Changing a minibinder against a Priestia PepSY domain protein

The target was a PepSY domain-containing protein from Priestia, possibly a single domain of it. Its site combined a helix rich in basic residues with neighboring strands and loops bearing exposed aliphatic side chains.

Target sequence: MISEKRSLLLKEQAKLLALKEYKGIVKSISLSKILTLPIYIVDILTLNGEEHKVKINAQTGSVLKEKTIPLTKSRAKAYALRQHKGIIESVVLANKQYEIVILGLDGKTHSVKIDAEIDVLAQEERNVQ

The binder had 63 residues and met the site with two helices and their connecting loop.

Starting binder sequence: MMSLEEFIAYLEFLEMLYRMNMMDLYEDFYNGLISYEEFEEFKGDIFEDFMRVRRRVIREYLQ

Backbone model:
């Protein structure tokens, strides 16, 4: 008896989804079975030479990742500077929070606290404008 | 009023902070942690803020 096979994402679709996570060149893509689920594993070489593996559910297209993602130091610094313009004197990461000290345009120092992790549903990626 | 020596040292301090912030930014960009568009934007913002603070300090010393 021949059963109707459920369609999986194409390799090209998985590559595109993975490239949304890390910009670079796809080095390889494989389809693996993890806990009975078909999973694409996409190896990406980024522009700075780093290698990353992206795991994608081949049935749903969902990227398997953590619930929250870390906010990079540069993005945290940029957010702080939007609140208080000036020169950053220090950045300390503790307890999943950046504390950023800014010498303001007013000549005074200001302390800004920025959460170091963001909700996966609140995606703050800047695109070219 | 600060002395000339204190003024020069303070300007050097501001430049040191600027260079440290630029180094951090370049490191994040080359490690793939920010996009090229973000890198250019943040680079410009850091420079502009540095120049504004520097101009204020110079203006205050000269008055």
């Amino acid at each position: 008896m021949i059963s109707e096979k459920r369609s999986l994402l194409l390799k090209e679709q998985a590559k595109l989804l993975a490239l949304k996570e890390y910009k670079g060149i796809v080095k390889s893509i494989s389809l693996s079975k993890i806990l009975t689920l078909p999973i694409y594993i996409v190896d990406i070489l980024t522009l700075n030479g780093e290698e990353h593996k992206v795991k994608i559910n081949a049935q749903t297209g969902s990227v398997l990742k953590e619930k929250t993602i870390p906010l990079t130091k540069s993005r945290a610094k940029a957010y702080a500077l939007r609140q208080h313009k000036g020169i950053i004197e220090s950045v300390v990461l503790a307890n999943k929070q950046y504390e950023i000290v800014i010498l303001g345009l007013d000549g005074k120092t200001h302390s800004v606290k920025i959460d170091a992790e963001i909700d996966v549903l609140a995606q703050e990626e800047r695109n070219v404008q | 009023m600060m002395s000339l020596e204190e003024f020069i040292a303070y300007l050097e301090f501001l430049e040191m902070l600027y260079r440290m912030n630029m180094m951090d930014l370049y490191e994040d960009f080359y490690n793939g942690l920010i996009s090229y568009e973000e890198f250019e934007e943040f680079k410009g913002d850091i420079f502009e803020d540095f120049m504004r603070v520097r101009r204020r300090v110079i203006r205050e010393y000269l008055q």

All structures and effects here came from computational prediction, and none was confirmed by experiment. Each trial changed the binder and was compared with the baseline, the best design up to that point.

The first trial, Ile46→Glu, replaced a second-helix residue that only grazed the target's Leu81. It was predicted to be strongly deleterious, and no reliable complex emerged. A carboxylate is costly to bury, so it may have disturbed either this nonpolar patch or the binder's own core.

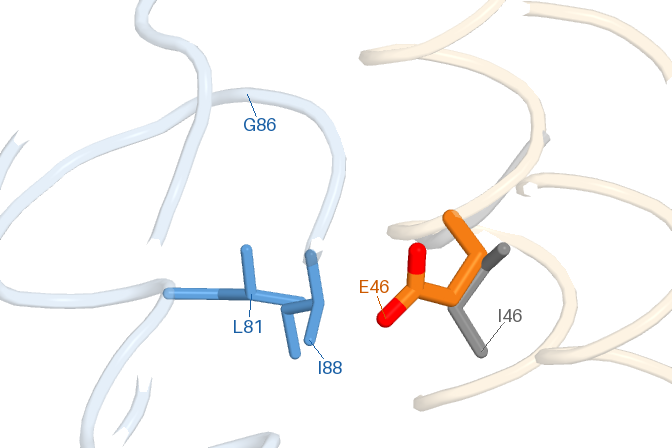
Ile46→Glu near the target's Leu81, Gly86 and Ile88, with the old side chain gray, the new one orange and target residues blue. Each close-up shows one of several predicted models, with close polar atoms joined by dashes; the text counts only contacts that most of the models share.

Glu37→Val + Phe50→Val altered the same helix, where Glu37 had no consistent partner and Phe50 brushed the target's Ile87. The pair was computed to be unfavorable, leaving the binding mode uncertain. Valine supports helices poorly, and the lost ring may have braced the fold, but neither change was tested alone.

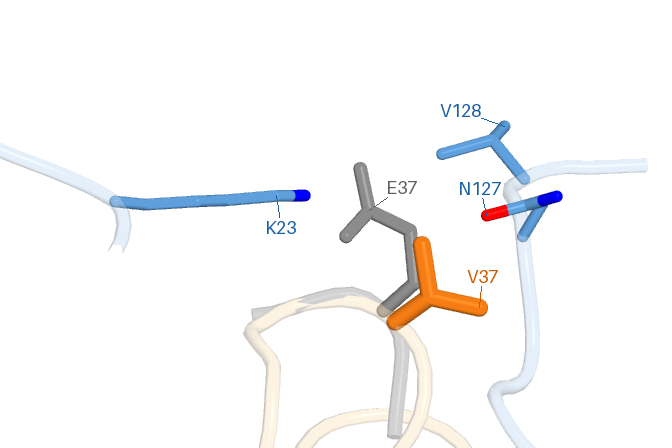
Glu37→Val with the target's Lys23, Asn127 and Val128.

Glu38→Gln came next, at a second-helix residue that formed a salt bridge with the target's Arg75. The prediction was strongly deleterious, with no dependable placement of the binder. Glutamine keeps nearly the same shape without the charge, which suggested that the charge itself mattered.

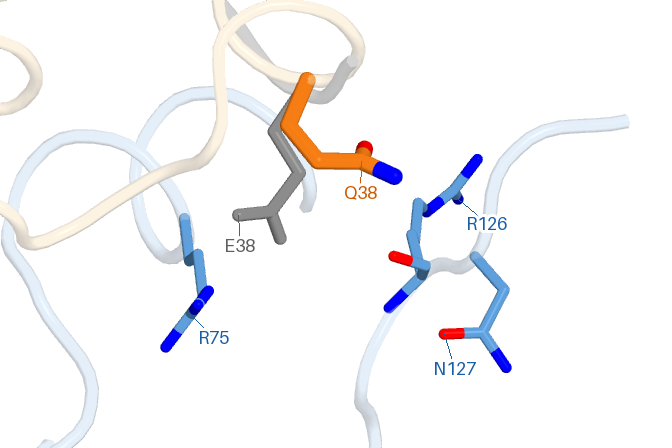
Glu38→Gln with the target's Arg75, Arg126 and Asn127.

One turn along, Glu41→Tyr replaced the salt-bridge partner of the target's Arg82. This was computed to be unfavorable, and the complex could not be modelled with confidence. Tyrosine can stack against arginine, but that apparently did not substitute for an ion pair.

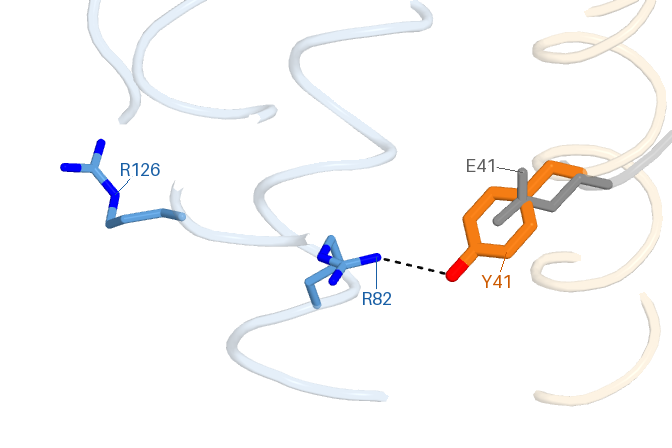
Glu41→Tyr with the target's Arg82 and Arg126.

Asp49→Asn changed a second-helix residue resting against the target's Lys85 and Gly86. It was predicted to be beneficial and entered the baseline. Asn49 kept that packing and added a hydrogen bond to the Gly86 backbone, while the binder's Val53 also reached Gly86. Unlike a carboxylate, an amide can donate to a backbone carbonyl, a likely source of the gain.

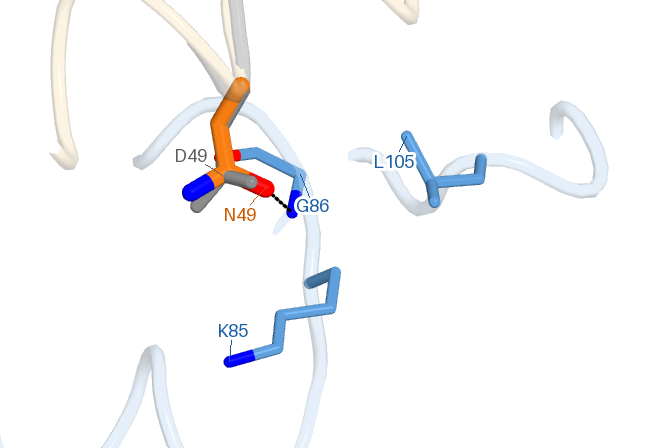
Asp49→Asn with the target's Lys85, Gly86 and Leu105.

Asp24→Glu + Val53→Tyr involved both helices. In the first, Asp24 lay against the target's Lys73 and formed salt bridges with it and Lys77; in the second, Val53 touched the target's Gly86, Ile87 and Leu105. The combination was computed to be favorable, and both changes were carried forward. Glu24 preserved the salt bridges, while Tyr53 spread across Ile87, Leu103, Gly104 and Leu105. A broad ring plausibly suited the flat surface around a glycine, though the credit could not be divided.

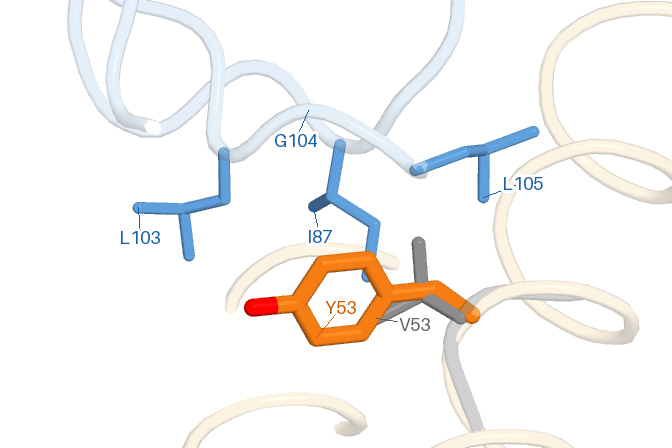
Val53→Tyr with the target's Ile87, Leu103, Gly104 and Leu105.

Tyr36→Glu replaced a second-helix residue with no persistent target contact. Its effect was predicted to be neutral, so the baseline kept tyrosine. The glutamate found no partner either, as expected for a position outside the interface.

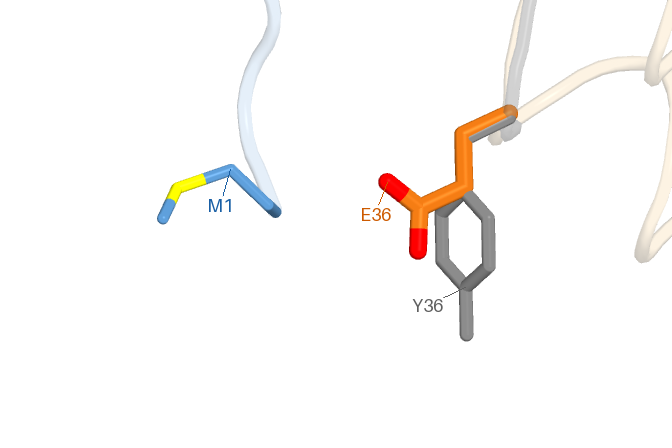
Tyr36→Glu with the target's Met1.

In Leu33→Ile + Ile46→Ser, the loop residue Leu33 had been hydrogen bonding through its backbone to the target's Arg75, and Ile46 still skimmed the target's Leu81. Together they were computed to be unfavorable. Ile33 retained the bond and touched the target's Thr72, but Ser46 made no lasting contact, and the binder's Asp28 and Phe42 lost contacts with the target's Ser74. As with glutamate earlier, a polar residue at position 46 may have undermined the packing, although Ile33 could have contributed.

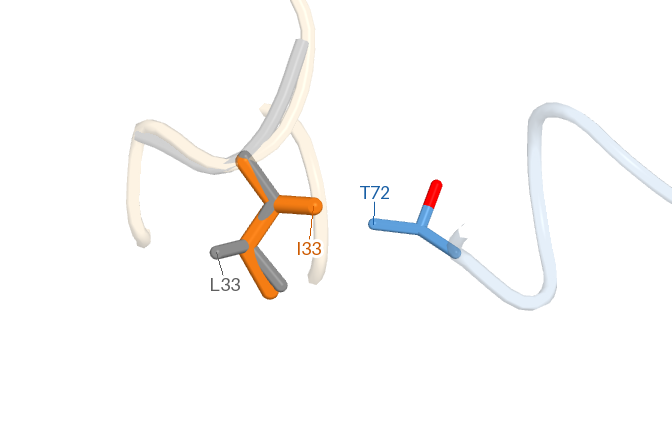
Leu33→Ile with the target's Thr72.

On the first helix, Phe13→Lys + Leu17→Phe replaced a ring in slight contact with the target's Glu89 and Leu103 and a leucine lying on its Ile87 and Glu89. The result was predicted to be strongly deleterious. Lys13 formed no stable pairing with Glu89, while Phe17 kept the leucine's partners and added Leu103. These contacts did not explain so large a loss.

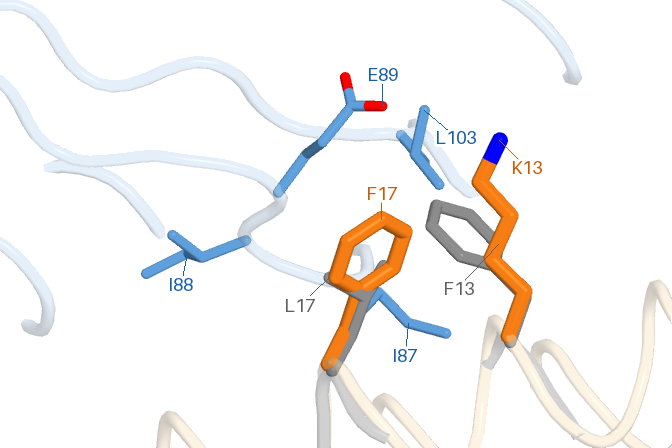
Phe13→Lys + Leu17→Phe with the target's Ile87, Ile88, Glu89 and Leu103.

Phe42→Val + Tyr53→Ala shrank two aromatic residues of the second helix. Phe42 had covered the target's Ser74, Arg75 and Ala78, and Tyr53 its Ile87 and Leu103 to Leu105. This was computed to be highly unfavorable, and no credible complex remained. Probably too much buried surface was removed, in unknown shares between the two sites.

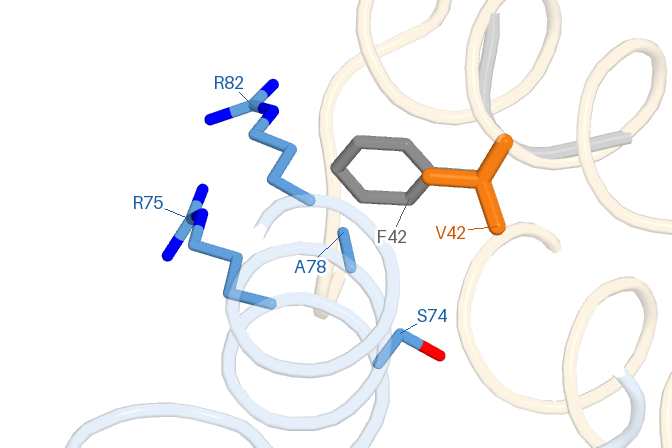
Phe42→Val with the target's Ser74, Arg75, Ala78 and Arg82.

Leu25→Ser changed a first-helix residue at the fringe of the target's Ser74. It was predicted to be strongly deleterious. Ser25 lightly touched Ser74 and Lys77, and the backbone of the binder's Asn21 even gained a hydrogen bond to that lysine. The interface offered no clear explanation; the leucine may instead have helped hold the binder's helices together.

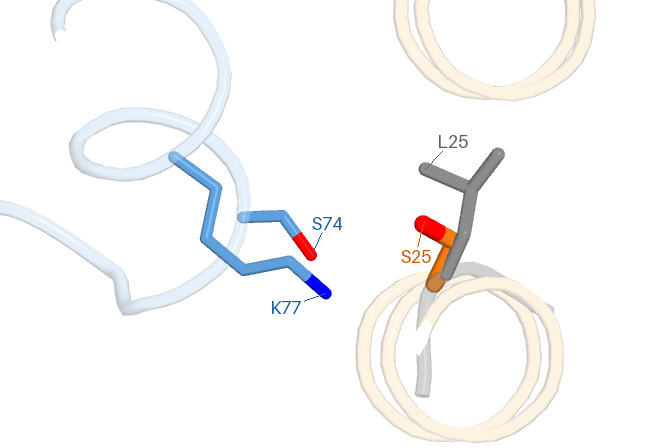
Leu25→Ser with the target's Ser74 and Lys77.

Leu33→Lys + Phe42→Tyr revisited the loop residue whose backbone bonded to the target's Arg75 and the ring seated on its Ser74, Arg75 and Ala78. The pair was computed to be highly unfavorable, with no trustworthy binding mode. Lysine brought positive charge toward a basic surface, and tyrosine added a hydroxyl to a possibly snug site. Either could have been responsible.

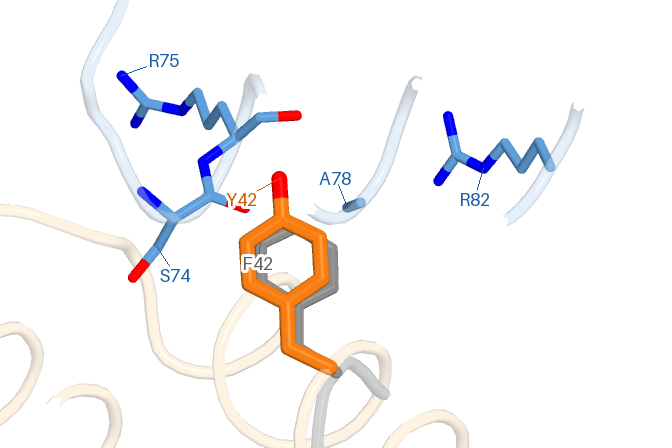
Phe42→Tyr with the target's Ser74, Arg75, Ala78 and Arg82.

Late in the second helix, Arg56→Tyr replaced a side chain hydrogen bonded to the backbone of the target's Leu105. The change was predicted to be deleterious. Tyr56 leaned on the target's Gly107 instead, which seemed a poor exchange for a long, flexible donor able to reach the backbone.

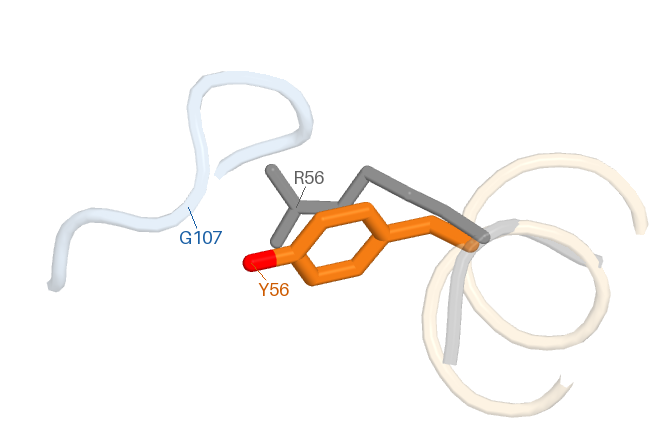
Arg56→Tyr with the target's Gly107.

Leu25→Ile + Phe42→Trp concerned two residues beside the target's Ser74, the leucine just brushing it and the phenylalanine also contacting Arg75 and Ala78. This combination was computed to be unfavorable. Ile25 had no consistent partner, and Trp42 retained only Ala78. The binder also lost Leu14's packing on Ile87, Asp28's bond to the Ser74 backbone and Glu41's salt bridge with Arg82. Such scattered losses suggested that the larger ring, the branched isoleucine or both had unsettled the fit.

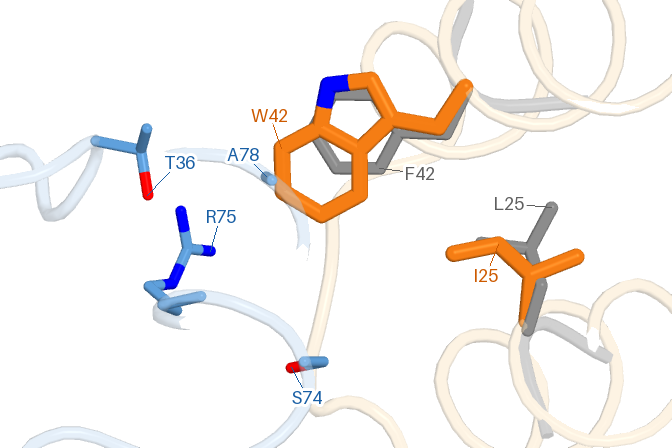
Leu25→Ile + Phe42→Trp with the target's Thr36, Ser74, Arg75 and Ala78.

Phe13→Tyr + Leu14→Ile changed first-helix neighbors, one glancing off the target's Glu89 and Leu103, the other resting on its Ile87. The pair was predicted to be beneficial and joined the baseline. Tyr13 lay against Glu89 and hydrogen bonded to it, while Ile14 stayed on Ile87. The new hydroxyl was a plausible cause, but it was not tested separately.

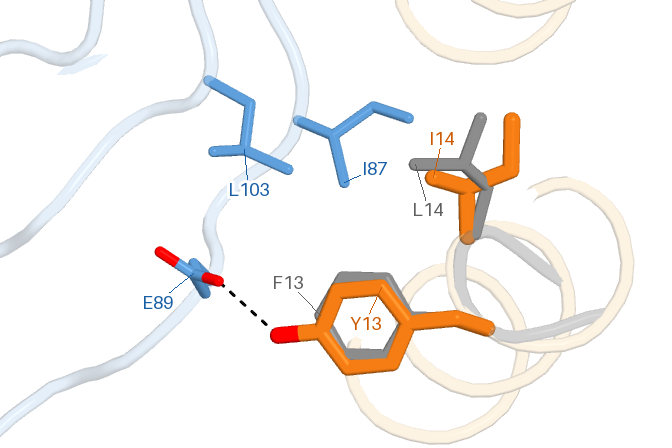
Phe13→Tyr + Leu14→Ile with the target's Ile87, Glu89 and Leu103.

Leu17→Tyr + Tyr53→Val altered residues that shared the target's Ile87, with Leu17 also touching Glu89 and Tyr53 spanning Leu103 to Leu105. The outcome was computed to be highly unfavorable. Tyr17 held only Glu89, Val53 reached only Gly86 and Ile87, and the binder's Tyr13 lost its packing on Glu89. Both changes reduced coverage of the hydrophobic patch, which probably accounted for the decline.

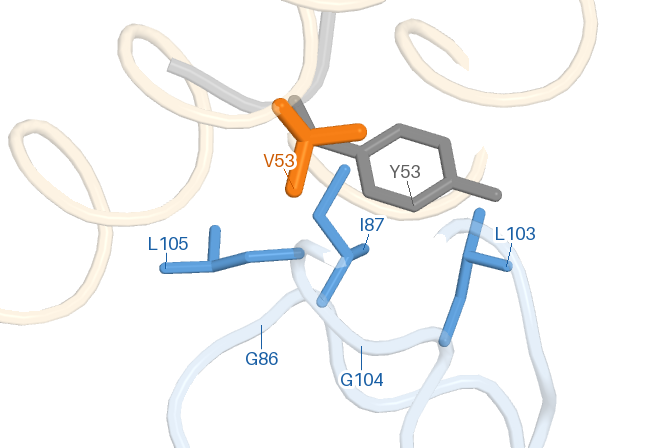
Tyr53→Val with the target's Gly86, Ile87, Leu103, Gly104 and Leu105.

Tyr53→Ile changed that same ring, over the target's Ile87 and Leu103 to Leu105, by itself. It was predicted to be strongly deleterious. Ile53 touched the same residues, but the binder shifted. Its Asp28, Asn49 and Phe50 gained contacts with the target's Lys77, Leu105 and Ile87, respectively, while Tyr13 and Ile14 lost packing and Asn21 lost its bond to Lys77. The tyrosine's bulk and shape thus appeared to set the position of the whole binder.

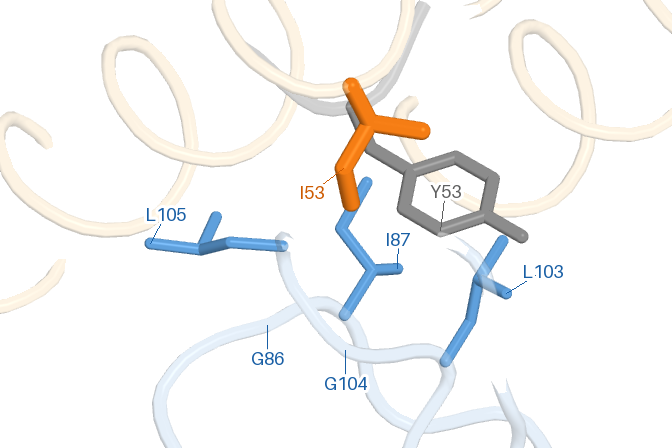
Tyr53→Ile with the target's Gly86, Ile87, Leu103, Gly104 and Leu105.

Tyr13→His + Asn21→Val replaced first-helix hydrogen bonders, Tyr13 to the target's Glu89 and Asn21 to its Lys77 and the Ile88 backbone. This was computed to be unfavorable. His13 made no sustained contact, Val21 merely rested on Ile88, and the binder's Glu24 lost its salt bridge to Lys73. Histidine was probably too short, and valine's side chain cannot hydrogen bond, so both may have contributed.

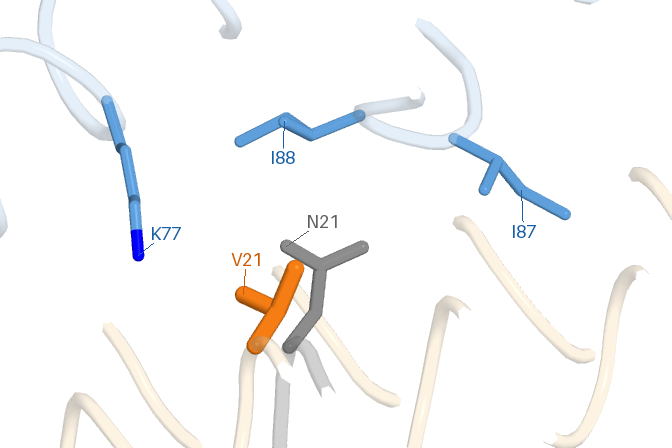
Asn21→Val with the target's Lys77, Ile87 and Ile88.

The best design overall carried Phe13→Tyr + Leu14→Ile + Asp24→Glu + Asp49→Asn + Val53→Tyr. It was predicted to be far more favorable than the start, with a confidently modelled interface.

Final binder sequence: MMSLEEFIAYLEYIEMLYRMNMMELYEDFYNGLISYEEFEEFKGDIFENFMRYRRRVIREYLQ

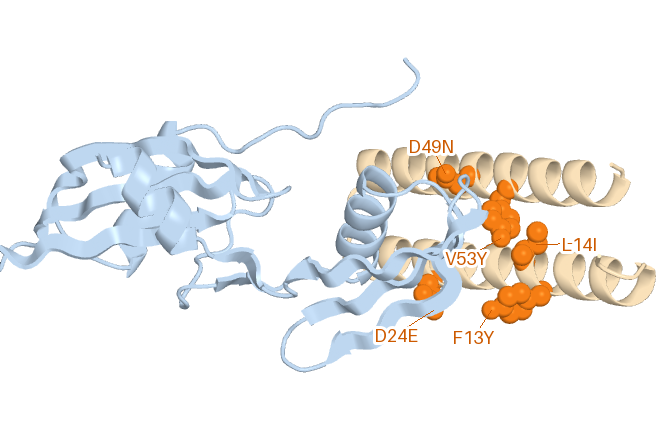
The final complex, with the target pale blue, the binder pale orange and side chains differing from the start as orange spheres.

Against the target's basic helix, the predictions favored carboxylates: binder Glu24 facing Lys73 and Lys77, Glu38 facing Arg75, and Glu41 facing Arg82. Binder Asp28, Ile34 and Phe42 gathered around the target's Ser74, and every variant replacing Phe42 fared worse, though always with a second change. Over the target's Ile87 and Leu103 to Leu105, the predictions favored tyrosine at binder position 53, flanked by aliphatic Ile14 and Leu17 and by Arg52. They also favored hydrogen-bond donors, with binder Asn21, Asn49 and Arg56 meeting the target backbone at Ile88, Gly86 and Leu105, and Tyr13 meeting Glu89.

The changes to avoid, on these predictions, were removing the charge at binder position 38 or 41, shrinking Tyr53, giving up those donors, and making Leu25 or Ile46 polar, however little those two touched the target.